Interviewer: The target is leucine-responsive regulatory protein from Pseudomonadota: MIKGSVSLVDASKVGRPITIMVQVTIENERLDLLEEDKQRFVTCPQVQQVYYVTGDFDFLLVINVRDMAEYEALTRELFFASGNIKSFRTIVSMQNAKQEMTVIIE

The starting nanobody, numbered sequentially along its chain: QLQLVESGGGLVQAGGSMRLSCAASGFILLMDVGWHRQAPGKQRELVAKIYLSHTEYDDSVKGRFTISRDNTKNTVYLQMNSLKVEDTAVYYCAAGEEYGADRWDYWGQGTQVTVSS

Predicted starting complex, target first:
């Protein structure tokens, strides 16, 4: 069953060539605060992927931006405006060697 | 390996001004960069920090000290105005890879600031 369709676009060819991964650690894992953080990330147009993960941090974000000034503005909106973000680490992609949204069907 | 080198310290009269510089050997834009100080017999304390354009200050220096950066020179500055004898300390530049973790992975050697009455 197909639940929808989307067109995949190369972000570098539509003016947001910088791919950034952000590891986010939240301060309080209370369910209402967790959901507020998740919704803030999910509803941000520049945030392409949001994962709630196991390990040493809580969320992994994949973000595409025009330049570092746009990313700076996003940090205020996504991280600094919230009292529940304990820490975050920014990782800039040097090369998107593979970036696929499709999965192999068995 | 990232290296941090402080400069600009010295002797200044109370009420005076001084600017410290922290030059980095590598890219620091996406790092938490902070100025710390340690007076004789005291514990090292965070004075001010900057991430991108977001700044935070210890209450004891708020309104008198300003942290800033010049990304073209890969340098972070601490402008210290209205200096007091209590501001006398060794000032250290430090950088951390994760904003908010209060974990400082890289340290400079320090620069002495002495405020005389």
């Amino acid at each position: 069953m197909i639940k929808g369709s989307v067109s995949l676009v190369d972000a570098s060819k539509v003016g947001r060539p910088i791919t950034i991964m952000v590891q986010v650690t939240i301060e309080n894992e209370r369910l209402d605060l967790l959901e507020e953080d998740k919704q803030r990330f999910v509803t941000c147009p520049q945030v392409q992927q949001v994962y709630y993960v196991t390990g040493d941090f809580d969320f992994l974000l994949v973000i595409n931006v025009r330049d570092m000034a746009e990313y700076e503005a996003l940090t205020r909106e996504l991280f600094f405006a919230s009292g529940n973000i304990k820490s975050f680490r920014t990782i800039v992609s040097m090369q998107n060697a593979k970036q696929e949204m499709t999965v192999i069907i068995e | 390996q990232l290296q941090l080198v402080e400069s600009g310290g010295g002797l200044v009269q109370a009420g005076g001004s001084m600017r410290l510089s922290c030059a980095a050997s590598g890219f620091i834009l996406l790092m938490d960069v902070g100025w710390h100080r340690q007076a004789p017999g005291k514990q090292r304390e965070l004075v001010a920090k900057i991430y991108l354009s977001h700044t935070e200050y210890d209450d004891s220096v708020k309104g008198r000290f300003t942290i800033s950066r010049d990304n073209t020179k890969n340098t972070v500055y601490l402008q210290m105005n209205s200096l007091k004898v209590e501001d006398t300390a060794v000032y250290y530049c430090a950088a951390g890879e994760e904003y908010g973790a209060d974990r400082w992975d890289y340290w400079g050697q320090g620069t002495q600031v002495t405020v005389s009455s």

Designer: All structures and binding changes here are computed by a model, not measured.

Interviewer: What happens with L30T in the binder's CDR1 and L52F in CDR2?

Designer: Computed binding goes up, and this variant becomes the current lead. Thr30 keeps target Thr90 but gives up Met68 and Tyr71. Phe52 retains leucine's contacts with target Tyr71 and Glu72 and adds Met68. Binder Leu29 also reaches Met68, and binder His54 meets target Arg76. The larger ring may fill space the smaller threonine vacates, though their contributions can't be separated.

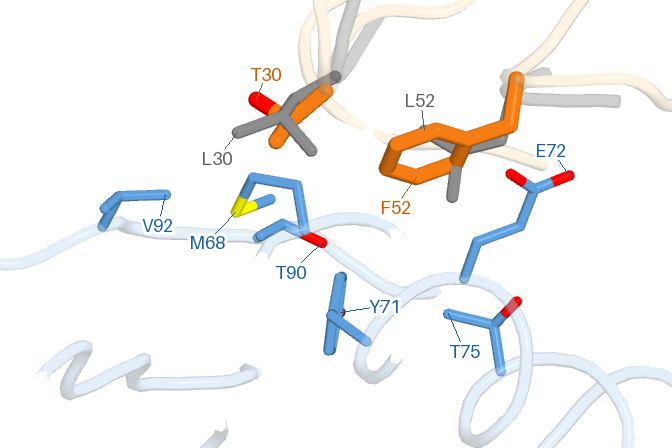
L30T and L52F, with old side chains gray, new ones orange, and target residues including Met68, Tyr71, Glu72 and Thr90 blue. These views use one predicted model apiece and draw its polar contacts as dashes; only those that persist from model to model count as bonds in the text.

Interviewer: And T30Y with H54V?

Designer: The pair is predicted to be neutral, so the lead stays. Tyr30 adds target Val92 to its Thr90 contact, while Val54 loses histidine's packing against target Arg76 and Phe80. Gain and loss may cancel.

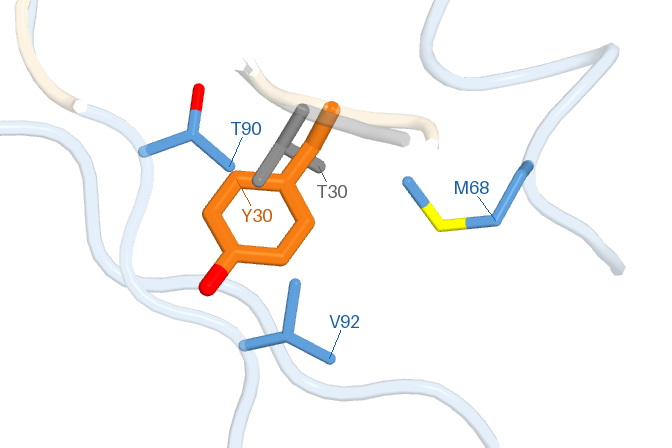
T30Y beside target Met68, Thr90 and Val92.

Interviewer: What about E98Y and Y99W, in CDR3?

Designer: Predicted affinity is lower. Binder Glu98 hydrogen-bonds to target Ser87 and lies along that strand through Arg89, whereas Tyr98 keeps only Arg89. Trp99 preserves tyrosine's contacts, making position 98 the likelier cause.

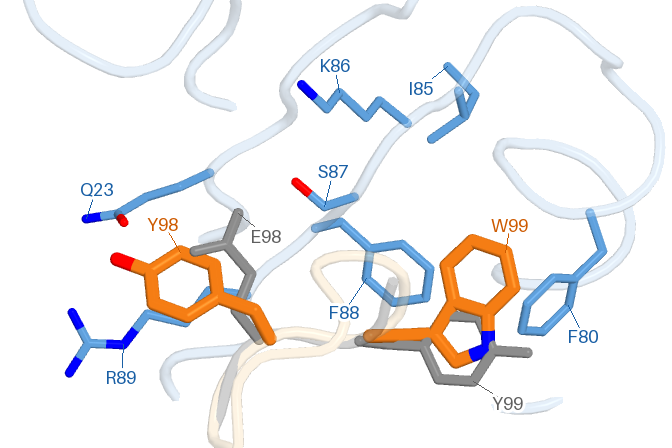
E98Y and Y99W with target Phe80, Ser87, Phe88 and Arg89.

Interviewer: How do Y51F in CDR2 and G96A in CDR3 fare?

Designer: Together they are predicted to be beneficial, and both enter the current lead. Phe51 still rests against target Phe80 and Phe88 and now meets Thr75. Shedding the hydroxyl plausibly suits this largely nonpolar patch between helix and strand. Position 96 makes no lasting contact either way, but alanine could influence the loop's shape.

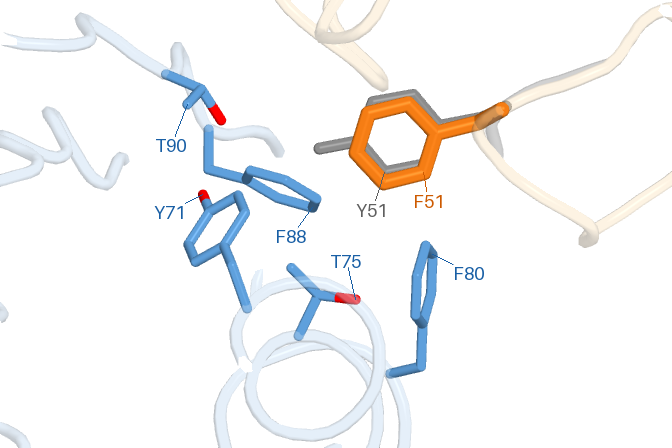
Y51F among target Thr75, Phe80 and Phe88.

Interviewer: What do T30N and F51M do?

Designer: Computed binding goes down sharply. Asn30 adds a hydrogen bond to the backbone of target Thr90, but Met51 loses target Thr75 and Phe80, and binder Glu98 slips off target Phe88. A flexible chain seems a poor replacement for the flat ring.

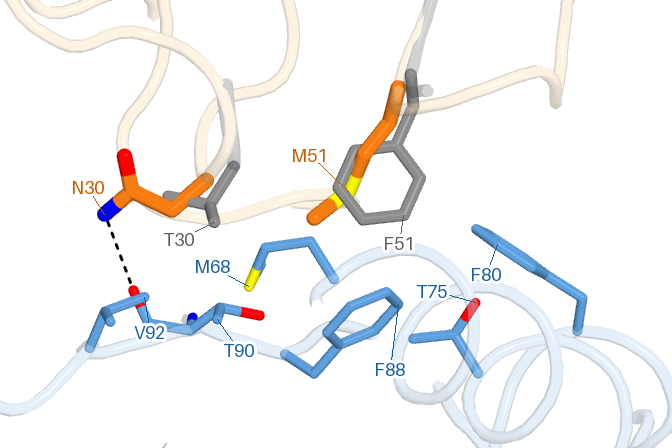
T30N and F51M with target Thr75, Phe80, Phe88 and Thr90.

Interviewer: Suppose L29I comes with E97V, E98G and Y99W?

Designer: That is expected to hurt badly. Ile29 keeps target Met68, and Trp99 adds target Ser87. Val97 trades a salt bridge to target Arg89 for a backbone hydrogen bond with Thr90, while Gly98 loses the Ser87 bond and only grazes the strand. Binder Asp105 picks up Arg89, and binder Thr30 replaces Phe52 against Met68, but these shifts apparently can't make up for the missing glutamates.

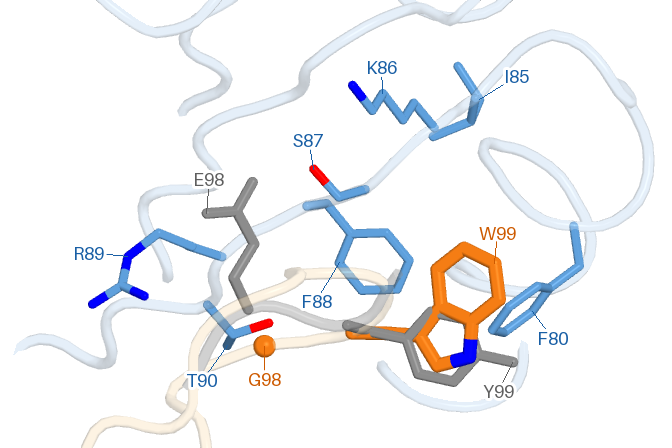
E98G and Y99W with target Phe80, Ser87, Phe88 and Arg89.

Interviewer: And F51Y with G100S?

Designer: Predicted affinity is much lower. Restoring the hydroxyl at binder position 51 removes the contact with target Thr75, consistent with a preference for phenylalanine. Ser100, like glycine, only brushes target Lys86 and Ser87, though it might restrict the CDR3 backbone.

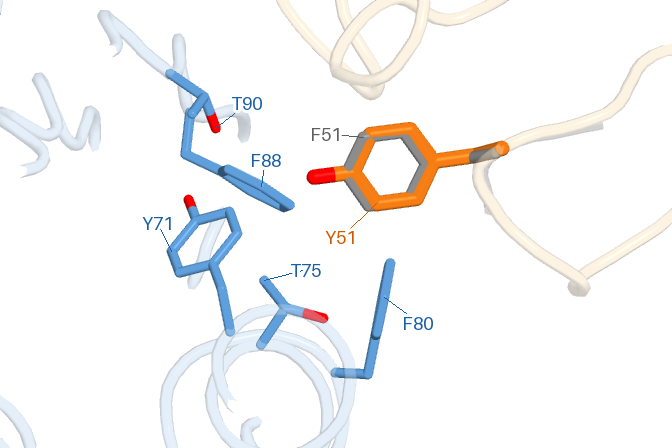
F51Y among target Thr75, Phe80 and Phe88.

Interviewer: What comes of F52R and Y99N?

Designer: They are computed to be strongly unfavorable. Arg52 forms a salt bridge with target Glu72 but loses Tyr71. Asn99 keeps the backbone hydrogen bond to target Phe88 but loses Phe80. The new charge pair probably can't repay the lost aromatic packing.

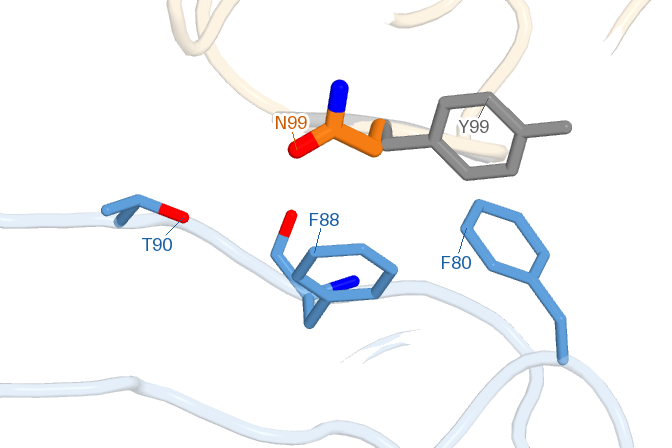
Y99N near target Phe80, Phe88 and Thr90.

Interviewer: How about Y99L with G100T?

Designer: Computed binding goes far down. Leu99 is hydrophobic but misses target Phe80, and binder Glu98 loses target Phe88. Thr100 gains a hydrogen bond to the backbone of target Lys86 without rescuing the pair. Position 99 may need a ring's reach.

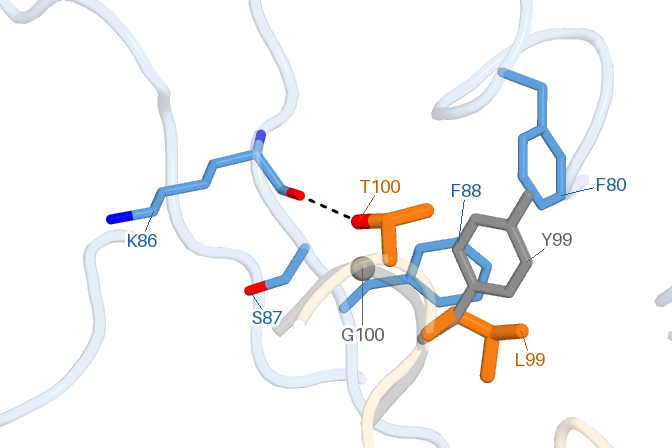
Y99L and G100T with target Phe80, Lys86, Ser87 and Phe88.

Interviewer: And E98D with Y99G?

Designer: This variant is predicted to be highly deleterious. The shorter Asp98 makes a salt bridge to target Arg89 but lets go of Ser87 and Phe88. Gly99 retains only the backbone bond to Phe88, suggesting that backbone pairing needs side-chain packing around it.

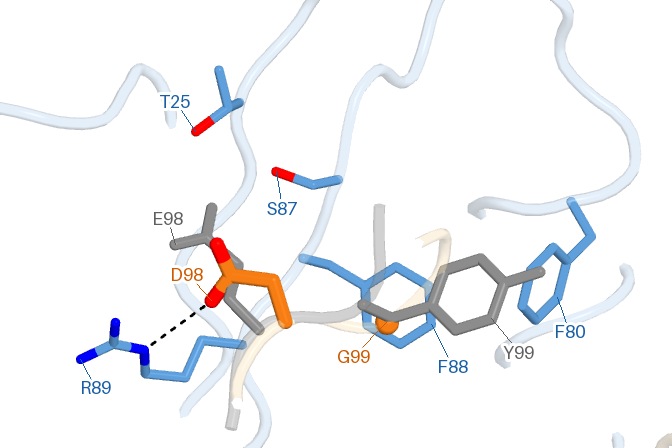
E98D and Y99G with target Phe80, Ser87, Phe88 and Arg89.

Interviewer: What about F51L and G100T?

Designer: They are expected to hurt considerably. Leu51 keeps target Phe80 and Phe88 but not Thr75, and binder Glu98 loses Phe88. Thr100 only skims the target here. Leucine may fill the patch less well, although replacing Gly100 could also matter.

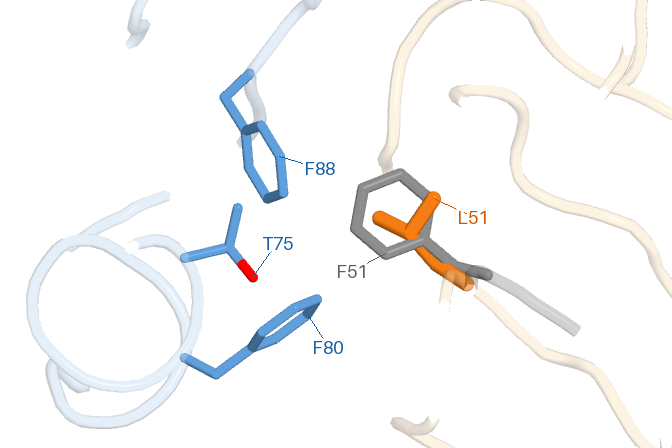
F51L beside target Thr75, Phe80 and Phe88.

Interviewer: What is the result of T30E with Y99F?

Designer: Predicted affinity is lower. Glu30 still meets target Thr90, and Phe99 keeps tyrosine's packing on target Phe80 and Phe88, along with the backbone bond. The contacts don't explain the drop.

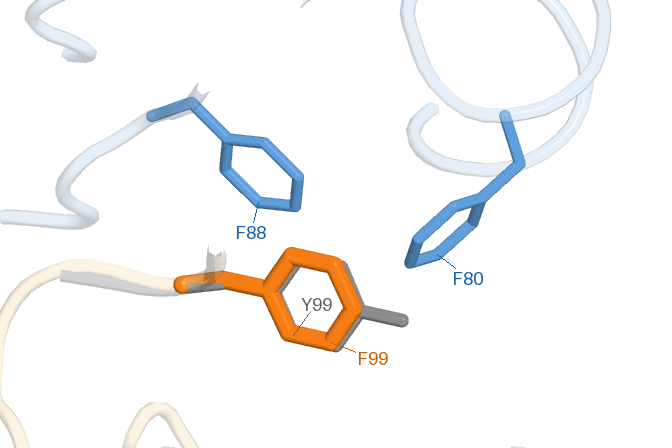
Y99F beside target Phe80 and Phe88.

Interviewer: How does the combination of M31Y, D32L, H54R and A101S do?

Designer: It is computed to be favorable, and all four substitutions join the current lead. Arg54 lies against target Phe80, which His54 only grazed in the previous lead, perhaps because arginine's long chain reaches the ring more easily. CDR1 positions 31 and 32 have no persistent contact before or after, and position 101 stays at the fringe of target Ser87. They could act indirectly, so Arg54 can't take sole credit.

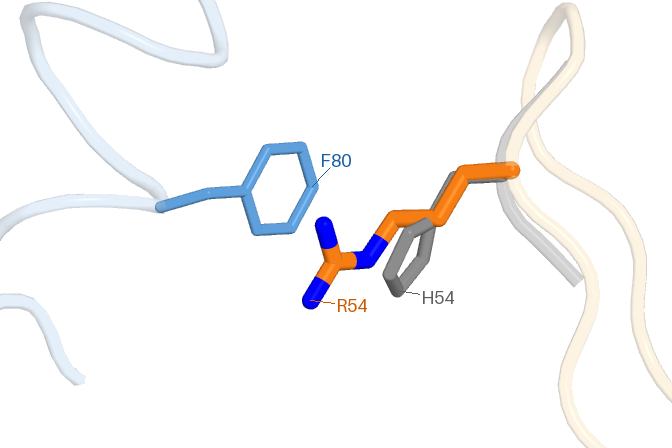
H54R beside target Phe80.

Interviewer: What about Y31M, F52L, R54Y and G100S?

Designer: Computed binding goes down steeply. Leu52 loses target Met68, as does binder Leu29, and binder Phe51 loses target Thr75. Tyr54 exchanges packing on target Phe80 for a backbone hydrogen bond to Glu72. Contacts at binder positions 31 and 100 are unchanged, so thinner packing on the target's helical surface is a plausible cause.

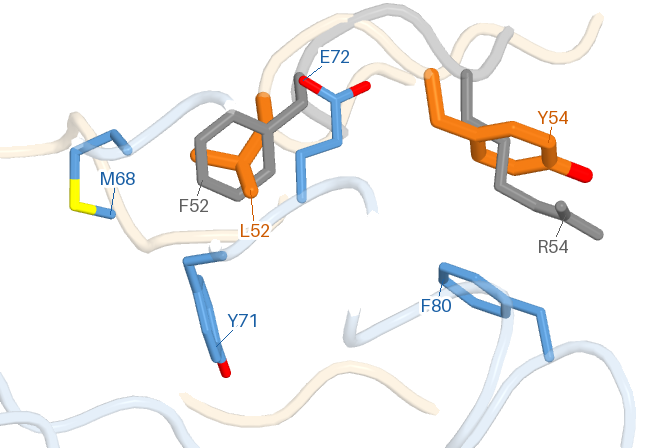
F52L and R54Y with target Met68, Tyr71, Glu72 and Phe80.

Interviewer: And T30N with S101P?

Designer: The pair is predicted to be deleterious. Asn30 gains target Val92 and a hydrogen bond to the Thr90 backbone, yet binder Phe51 loses target Thr75 and binder Glu98 loses target Phe88. Pro101 remains peripheral. Either substitution might nudge the loops out of place.

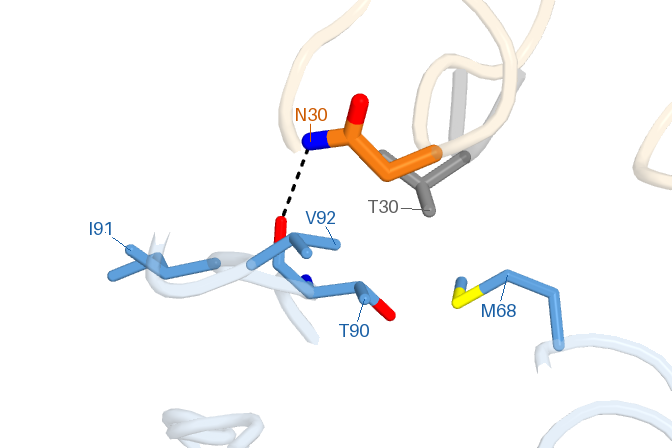
T30N near target Met68, Thr90 and Val92.

Interviewer: What follows from T30F, R54F, E97D and E98D?

Designer: Predicted affinity is far lower. Phe30 adds target Val92, and Asp97 keeps the salt bridge to target Arg89 while gaining a backbone bond with Thr90. However, Phe54 leaves target Phe80, and Asp98 loses target Ser87 and Phe88. Preserving charge at position 98 seems insufficient without glutamate's length.

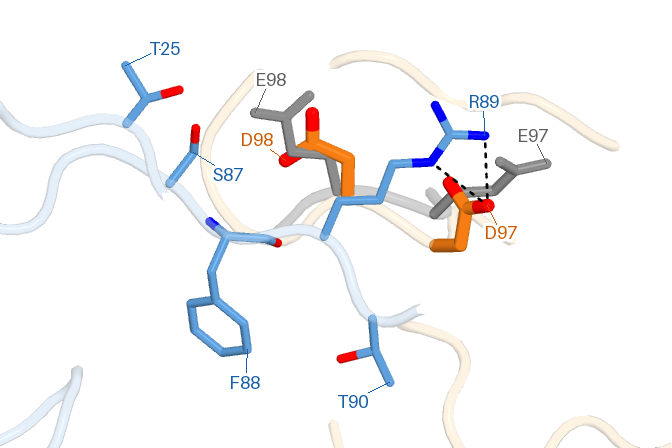
E97D and E98D with target Ser87, Phe88, Arg89 and Thr90.

Interviewer: How about F52Y, S53N, E98D and Y99G?

Designer: They are expected to hurt severely. The model can't place this binder reliably, so its contacts are unknown. The substitutions alter both the CDR2 residues facing target Glu72 and the CDR3 residues along the target strand, which may be too much to absorb.

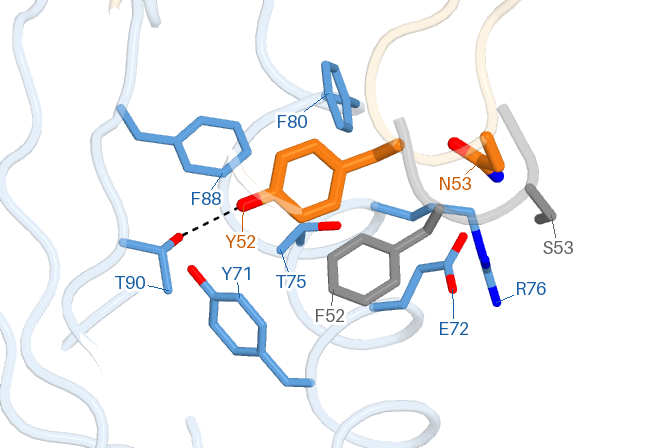
F52Y and S53N with target Tyr71, Glu72, Thr75 and Arg76.

Interviewer: And E98H with Y99W?

Designer: Computed binding goes down. His98 keeps only target Arg89, losing Ser87 and Phe88, while Trp99 matches tyrosine's contacts. As with Tyr98, a ring appears unable to do glutamate's job.

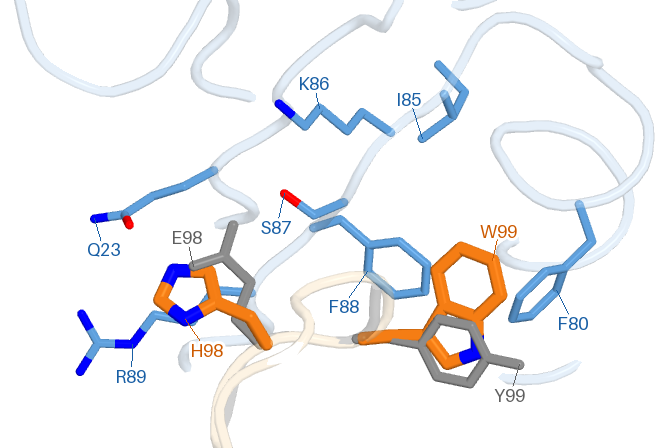
E98H and Y99W with target Phe80, Ser87, Phe88 and Arg89.

Interviewer: What do T30G, F51T, E97R and E98D give?

Designer: They are computed to be very unfavorable. No dependable bound arrangement emerges, so I can only reason from chemistry. Thr51 removes a ring from the nonpolar patch, and Arg97 puts a positive charge where glutamate paired with target Arg89.

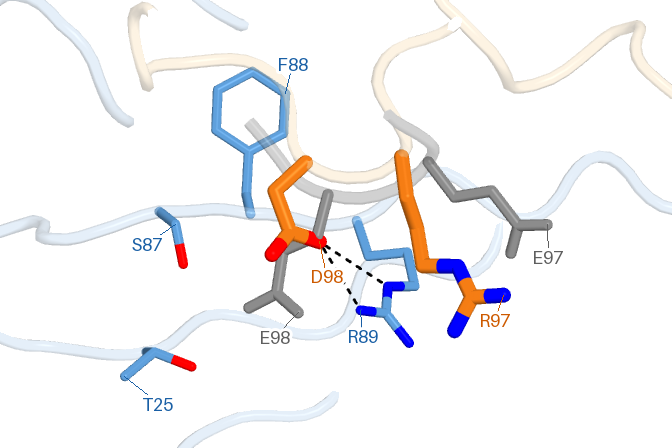
E97R and E98D with target Ser87, Phe88 and Arg89.

Interviewer: Which design is best overall?

Designer: The current lead, carrying L30T, M31Y, D32L, Y51F, L52F, H54R, G96A and A101S. Its predicted affinity is much higher than the starting nanobody's, and its interface is modelled with confidence.

Its sequence: QLQLVESGGGLVQAGGSMRLSCAASGFILTYLVGWHRQAPGKQRELVAKIFFSRTEYDDSVKGRFTISRDNTKNTVYLQMNSLKVEDTAVYYCAAAEEYGSDRWDYWGQGTQVTVSS

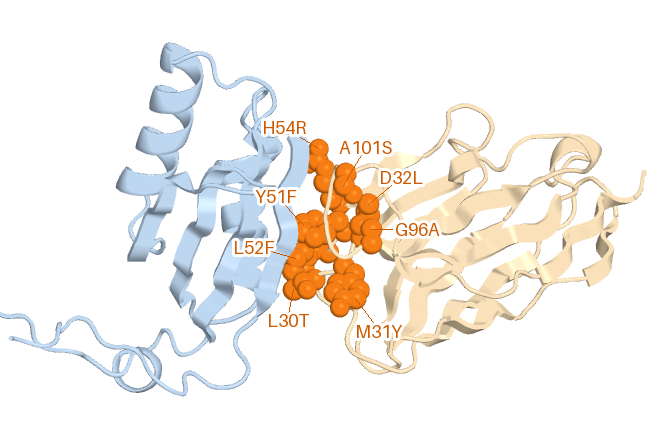
The final complex, with the target pale blue, the binder pale orange, and side chains that differ from the start as orange spheres.

Interviewer: What does this target want from a binder?

Designer: The predictions favor phenylalanines in CDR2: Phe51 spanning target Thr75, Phe80 and Phe88, and Phe52 covering target Met68, Tyr71 and Glu72. Beside them, binder Ser53 hydrogen-bonds to Glu72 and binder Arg54 rests on Phe80. In CDR1, Leu29 meets target Met68, and a small threonine at 30 suffices against target Thr90.

In CDR3, they favor an acid at 97 for target Arg89, glutamate at 98 to reach target Ser87, and tyrosine at 99, which packs against target Phe80 and Phe88 while pairing with the strand's backbone.

They disfavor nonaromatic residues at binder positions 51, 52 and 99, tyrosine at 51, and replacements for Glu98 or Gly100, though these substitutions always come with others, so each preference is an inference. Above all, the predictions argue against giving up aromatic packing for an extra hydrogen bond or salt bridge.